Editing an antibody Fv against an XRE-family helix-turn-helix domain

The starting design is an antibody Fv modelled against the XRE-family HTH domain of a DNA-binding transcriptional regulator from Coprobacillaceae. All structures and binding outcomes here are computed, and none has been measured. Numbering is sequential along each chain and follows no antibody scheme.

Target: MYNNFNLRIGQYLKNARKKNGLTQEELGKMIGKSKAWYVDIERGKNNLYFSDAKSLCEALNIDINELAKYAGGNDFHPKK

Starting design: VH: QVQLQQSGPGLVKPSQTLSLTCAISGDSVSTIKAFWNWIRQSPSRGLEWLGRIFYSSRWLNDYALSVKSRITINPDTSKNQFSLQLNSVTPEDTAVYYCARRRFIGDRLSQIWGQGTLVTVSS VL: DIQMTQSPSSLSASVGDRVTITCRASQTVDIYLAWYQQKPGKAPKLLIYAATNLQSGVPSRFSGSGSGTDFTLTISSLQPEDFATYYCQQWYSLVTFGQGTKVEIK

Co-folded model of the target and the binder:
Amino acid sequence: MYNNFNLRIGQYLKNARKKNGLTQEELGKMIGKSKAWYVDIERGKNNLYFSDAKSLCEALNIDINELAKYAGGNDFHPKK
Amino acid sequence: QVQLQQSGPGLVKPSQTLSLTCAISGDSVSTIKAFWNWIRQSPSRGLEWLGRIFYSSRWLNDYALSVKSRITINPDTSKNQFSLQLNSVTPEDTAVYYCARRRFIGDRLSQIWGQGTLVTVSS
Amino acid sequence: DIQMTQSPSSLSASVGDRVTITCRASQTVDIYLAWYQQKPGKAPKLLIYAATNLQSGVPSRFSGSGSGTDFTLTISSLQPEDFATYYCQQWYSLVTFGQGTKVEIK
């Protein structure tokens, strides 16, 4: 149900949201989503569509490329 | 230095519309992640949040359920103000009305209040 | 709609006393709780935000604790200037205030 990529996205977004002084309800509303939907993203329960990731990064004033790097683990090597 | 200056009539007749304005200096009403609130205080109900507006790609609002059918909060970016309109007032709407800004600058909360306006609803 | 209930409604205490005021939410507000001080004729003044964070310029005798539904404001050594009414306020889901606690100094 959860995967490491979605968990790391949720962690990054949570930290950025707190730095912006926003509640989960407020951030959800800013991007046209429910509080429940956003809570599930922070918990890593659901995949984040690219369009929603773009909206979140704009609202939080964060770089989508840095989010993607964090979610994938900067030095991750899937084999060897 | 951010200041909020309130203006508007202090006496309103029952069934009419209460209108107040909050002028902003030292900040912009369209500042991202700033929340512009109206709050009132009366002896019978204490402090009561009425609603807010904020800008994020578009203007957004939230209103308290108790007044949602009667309230409108609007920005005026050209005058750097925001307003409160409360329709169909009764004597129970008599209160001191405050505007307030909530904004985080980094991890620290900045909260600024207007001076307060007593509005009496009476015949 | 989240109701905030404060205890006690009023209290009298002497200078130097430890004063504790509680606030209970009807459902979780996580850490999204603030404490305000209000003196007659003035707007509320923020003391504590996010349950435990002391606002700049507020004396260190004020502290906040709790999370979820149960919160406490403590004044470790009451001073004459602490005569005021204190309010809790949640911003987890919309915004609501507690009914207030009046602190009188004997």

The Fv straddles a target loop, G21 to T23, and its flanking helices. Heavy-chain R52 and R102 form salt bridges with target E26, and heavy-chain D62 with target K29. Heavy-chain F35 covers target L22 and E26, while heavy-chain F54, S56 and L60 gather around target M30. Light-chain Y32 hydrogen-bonds to target R17, and light-chain S93 to target E25. Each variant is built on the incumbent, the best design so far.

It seems from the prediction that light-chain Y92D, placed in the starting design, is favorable to binding. The CDR-L3 tyrosine rests against target K35, whereas aspartate forms a salt bridge with it. Charge pairing probably suits this lysine better than an aromatic surface does. The edit is kept.

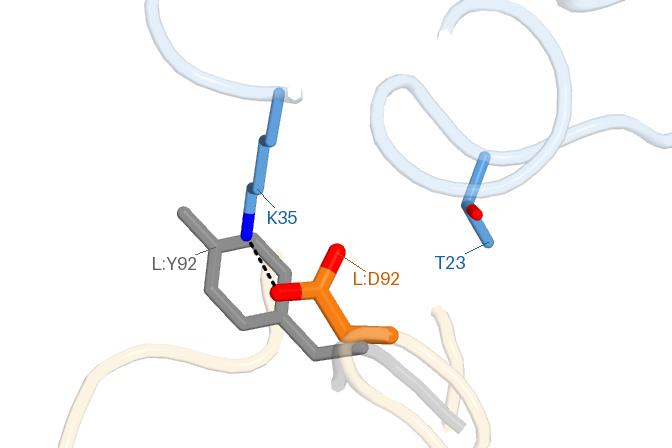
Light-chain Y92D near target T23 and K35, with the old side chain gray, the new one orange and target residues blue. The close-ups each come from a single predicted structure, whose polar contacts are dashed; some don't hold up in repeat predictions, and the text doesn't count them.

Against the incumbent, heavy-chain F35S with F54M is predicted to leave a far poorer binder. Beforehand, F35 in CDR-H1 lies against target L22 and E26, and F54 in CDR-H2 against target K29 and M30. The variant cannot be placed reliably, so its contacts are unknown. Losing both rings may strip away central packing, though neither edit can be blamed alone. The incumbent stays.

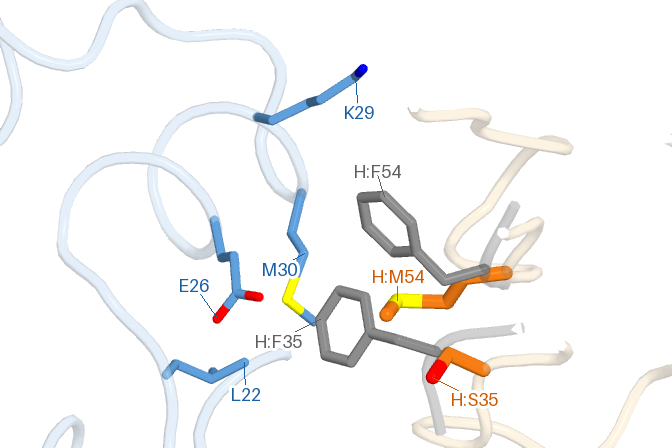
Heavy-chain F35S and F54M with target L22, E26, K29 and M30.

With heavy-chain S56L, the Fv is expected to bind much more loosely. Serine and leucine both meet target M30 from CDR-H2, but heavy-chain F54 now loses that methionine. The larger side chain may crowd out its neighbor. The edit is dropped.

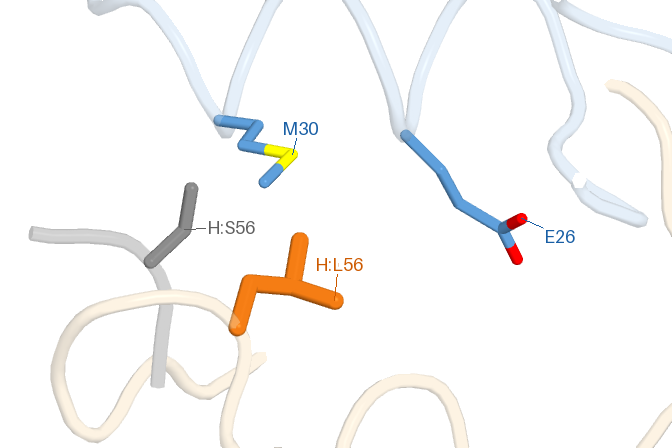
Heavy-chain S56L with target E26 and M30.

After light-chain I31D, the modelled binder holds the target more tightly than the incumbent does. The CDR-L1 isoleucine has no lasting contact, while aspartate just reaches target K18, suggesting a helpful charge attraction. Elsewhere, heavy-chain R58 gains a hydrogen bond to the target M30 backbone. This variant becomes the incumbent.

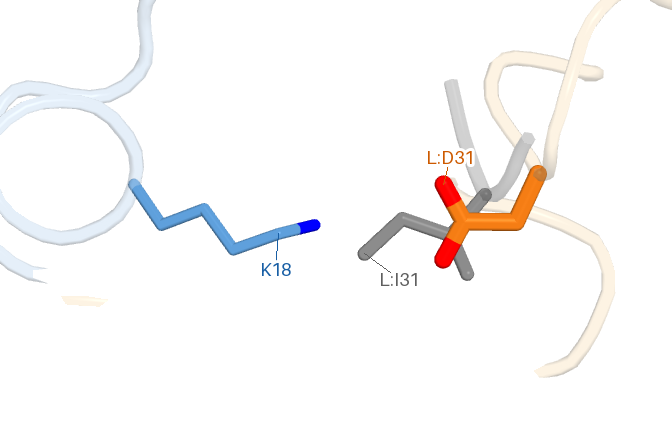
Light-chain I31D with target K18.

The computed effect of light-chain V95I on binding is roughly neutral. Neither side chain engages the target consistently from this CDR-L3 position. Heavy-chain R58 loses its bond to the target M30 backbone, at no evident cost. Valine stays.

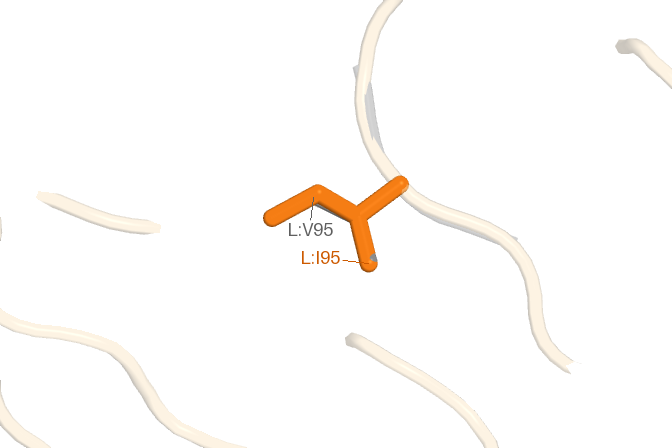
Light-chain V95I, with no target residue near enough to draw.

Heavy-chain K33R with D107G, modelled in the incumbent, seems favorable to binding. In CDR-H1, arginine preserves the lysine's hydrogen bonds to target N20 and the A59 backbone, and its packing against target N20 and L22. In CDR-H3, glycine grazes target K19, where aspartate has no stable partner. Heavy-chain F104 now reaches target N20, heavy-chain R58 bonds to the target K29 backbone, and light-chain D30 pairs with target K18, although other contacts with target E25 and M30 lapse. The gain may reflect a resettled interface and cannot be assigned to either edit. Both carry forward.

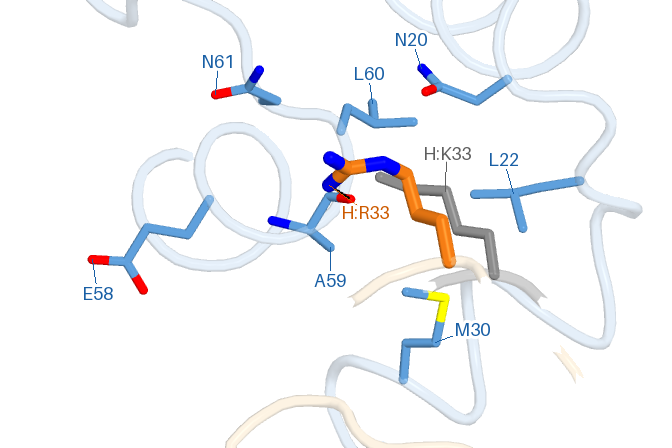
Heavy-chain K33R among target residues including N20, L22 and A59.

Against the incumbent, heavy-chain G106N is predicted to leave binding essentially unchanged. Neither glycine nor asparagine makes a persistent target contact from this CDR-H3 position, so the added amide apparently has nothing to engage. Glycine stays.

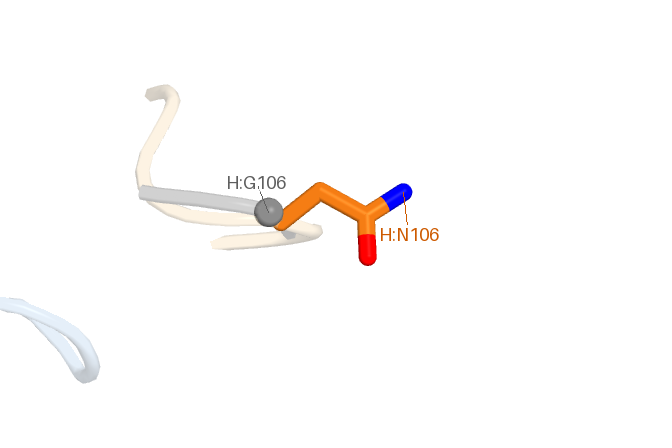
Heavy-chain G106N, with no target residue near enough to draw.

With heavy-chain I32W and F35Y, both in CDR-H1, the Fv is expected to bind far more loosely. Position 32 trades glancing contact with target M30 and A59 for an equally faint touch on N20. Y35 only brushes target L22, E26 and M30, whereas phenylalanine sits firmly on L22 and E26. Heavy-chain R52, F54 and R58 also lose contacts along that helix. Added bulk or the new hydroxyl may disturb a close fit. Both edits are dropped.

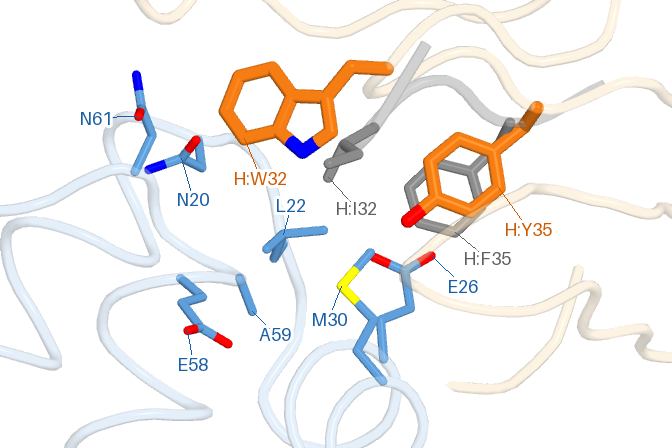
Heavy-chain I32W and F35Y among target residues including N20, L22, E26, M30 and A59.

After heavy-chain R58S and F104L, the modelled binder holds on more loosely than the incumbent does. Serine in CDR-H2 gives up the arginine's hydrogen bonds to the target K29 and M30 backbone, probably for lack of reach. Leucine in CDR-H3 still lies against target N20 and G21. The salt bridge from light-chain D30 to target K18 also disappears. The edits' shares are unresolved, and neither is kept.

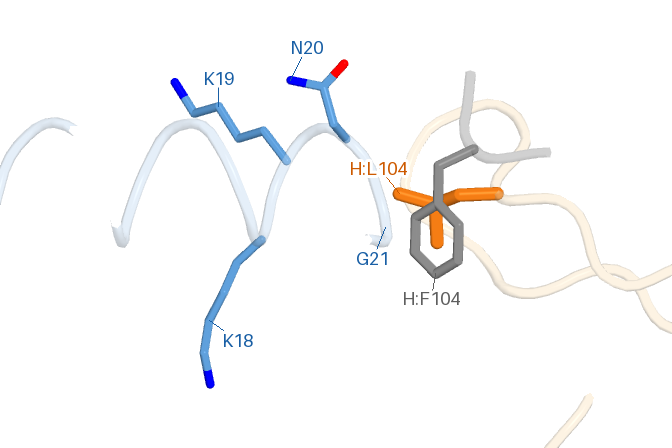
Heavy-chain F104L with target K18, K19, N20 and G21.

The predicted effect of heavy-chain F54W on binding is negative. Tryptophan retains target K29 and M30 and adds E26, but its surroundings change. Target E25 gains a salt bridge with heavy-chain R52 while coming close to the like-charged heavy-chain D62. Heavy-chain R33 loses target L22, heavy-chain R58 loses target M30, and light-chain D30 loses target K18. The larger ring seems to disrupt more than it adds. Phenylalanine stays.

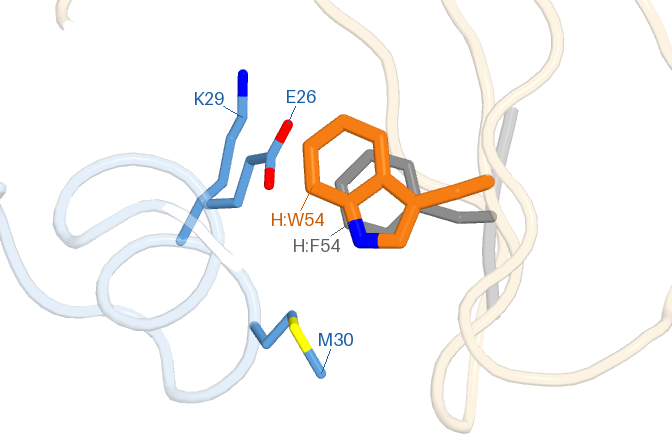
Heavy-chain F54W with target E26, K29 and M30.

Heavy-chain F104V, modelled in the incumbent, seems unfavorable to binding. Valine still meets target N20 and G21, but heavy-chain R58 loses its bonds to the target backbone and light-chain D30 its salt bridge. A flat ring may seat the Fv on this glycine-containing turn better than a branched aliphatic group, which also fits the leucine variant. The edit is dropped.

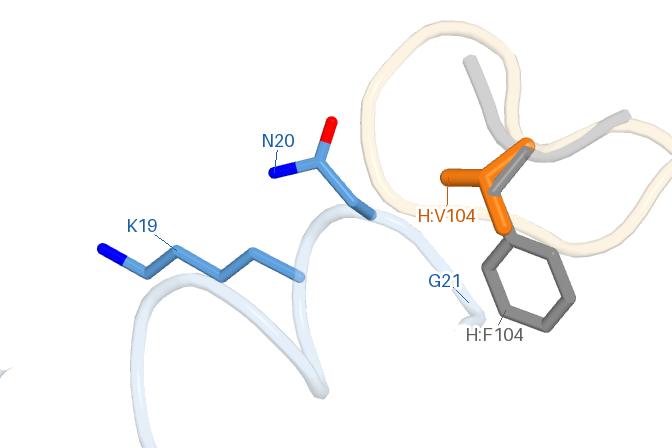
Heavy-chain F104V with target K19, N20 and G21.

Against the incumbent, heavy-chain R58S with R102Y is predicted to leave a much poorer binder. R102 in CDR-H3 pairs with target E26 and hydrogen-bonds to the target G21 backbone, while R58 holds the backbone of target K29 and M30. Neither replacement keeps a steady contact. Removing a charge partner of E26 is plausibly costly, though that edit is not tested alone. Both arginines stay.

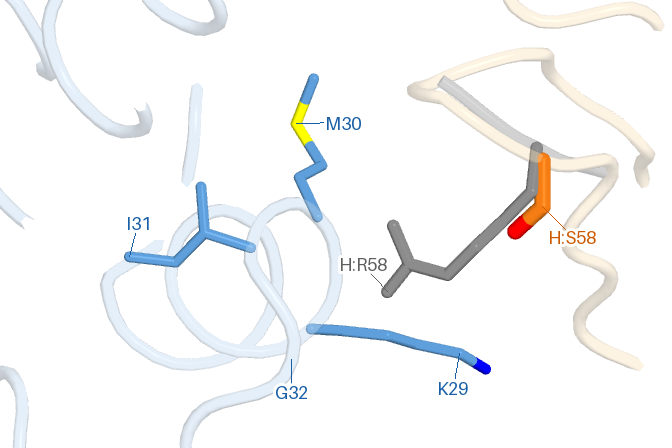
Heavy-chain R58S with target K29, M30, I31 and G32.

With heavy-chain I32A and F104Y, the Fv is expected to bind more tightly. Alanine gives up the isoleucine's faint contact with target M30 and A59, and tyrosine keeps a ring against target N20 and G21. Heavy-chain F35 now also reaches target M30. A smaller residue at 32 may let CDR-H1 settle closer, but the tyrosine could equally contribute. Both edits carry forward.

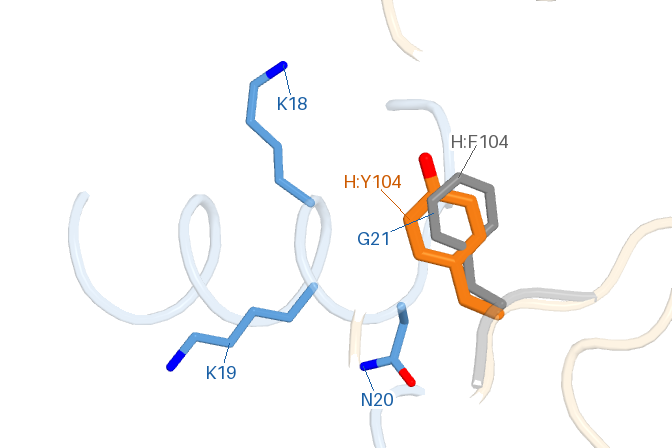
Heavy-chain F104Y with target K18, K19, N20 and G21.

After heavy-chain Y104F and G107D, the modelled binder holds on far more loosely than the incumbent does. Both edits restore starting residues. The ring at 104 keeps target G21 but loses N20, position 107 no longer grazes target K19, and heavy-chain R58 releases the target K29 backbone. Glycine may allow a CDR-H3 shape that seats the ring, though the hydroxyl's part is not separated. The incumbent stays.

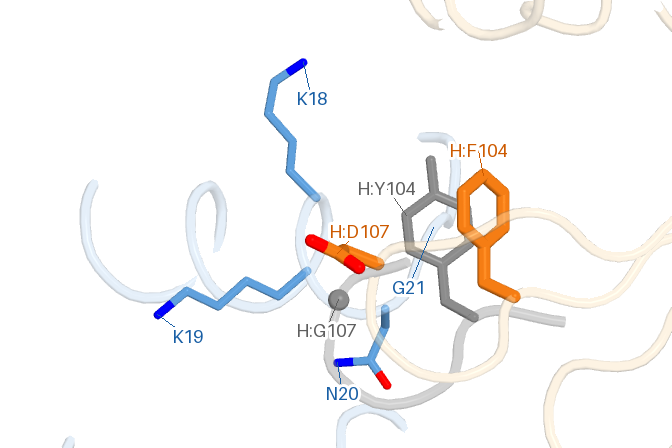
Heavy-chain Y104F and G107D with target K18, K19, N20 and G21.

The computed effect of light-chain D31Q on binding is strongly negative. By now the aspartate forms a salt bridge with target K18. Neutral glutamine finds no lasting partner, and light-chain D30 loses its bridge to the same lysine. Taken with I31D, this suggests that the position needs negative charge, with polarity alone insufficient. Aspartate stays.

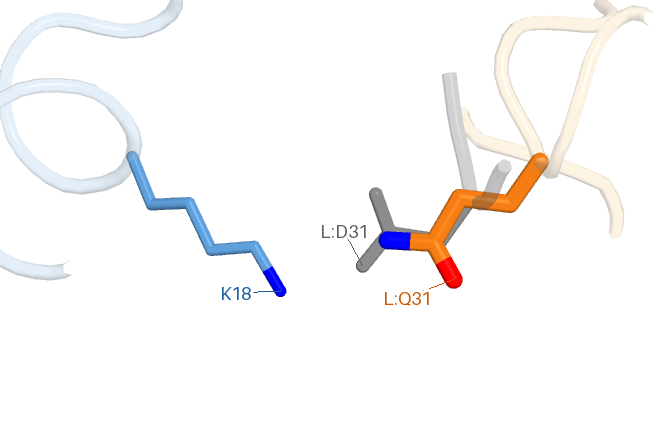
Light-chain D31Q with target K18.

Light-chain Y32N, modelled in the incumbent, seems unfavorable to binding. The CDR-L1 tyrosine hydrogen-bonds to target R17 and the L22 backbone while lying against target L22 and T23. Asparagine merely skims T23, probably being too short to span these partners. The edit is dropped.

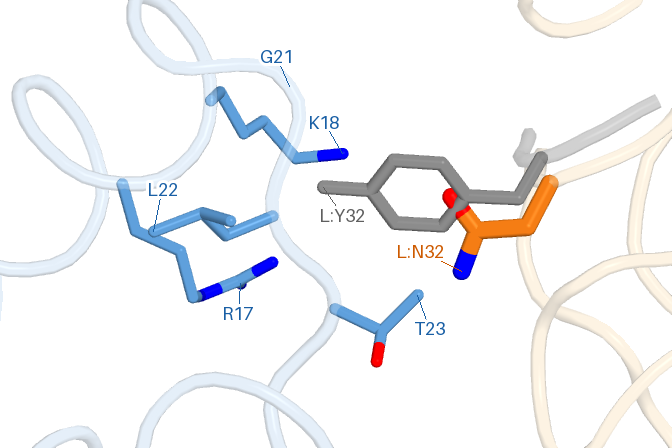
Light-chain Y32N with target R17, K18, G21, L22 and T23.

The best design overall carries heavy-chain I32A, K33R, F104Y and D107G with light-chain I31D and Y92D. It is predicted to bind far better than the starting design, and its interface is modelled with confidence.

Final design: VH: QVQLQQSGPGLVKPSQTLSLTCAISGDSVSTARAFWNWIRQSPSRGLEWLGRIFYSSRWLNDYALSVKSRITINPDTSKNQFSLQLNSVTPEDTAVYYCARRRYIGGRLSQIWGQGTLVTVSS VL: DIQMTQSPSSLSASVGDRVTITCRASQTVDDYLAWYQQKPGKAPKLLIYAATNLQSGVPSRFSGSGSGTDFTLTISSLQPEDFATYYCQQWDSLVTFGQGTKVEIK

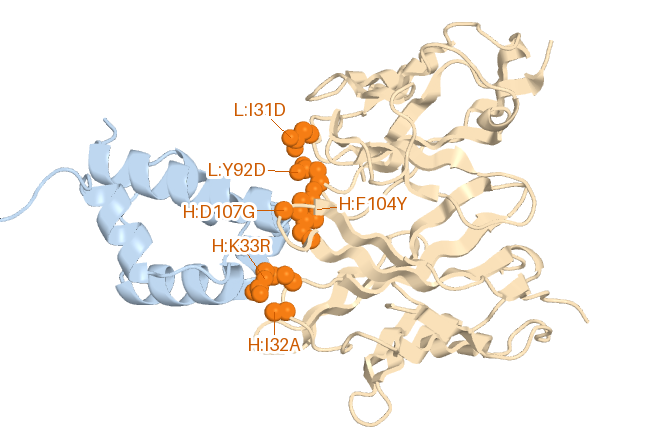
The whole final complex, with the target pale blue, the binder pale orange and side chains that differ from the start as orange spheres.

For this target, the predictions favor matched charges around a snug aromatic center. The clearest gains come from aspartates at light-chain 31 and 92, facing target K18 and K35. In the model, light-chain D30 and heavy-chain D62 also pair with target lysines, heavy-chain R52 and R102 hold target E26, and heavy-chain R33 and R58 reach the target backbone.

The favored rings are phenylalanines at heavy-chain 35 and 54, around target L22, E26 and M30, and tyrosines at heavy-chain 104 and light-chain 32, along target N20 to T23. Small residues are preferred at heavy-chain 32, 56 and 107, although only 56 is tested alone. The predictions argue against adding bulk near target M30, replacing the interface rings with smaller side chains, and removing the charges that face target K18 and E26.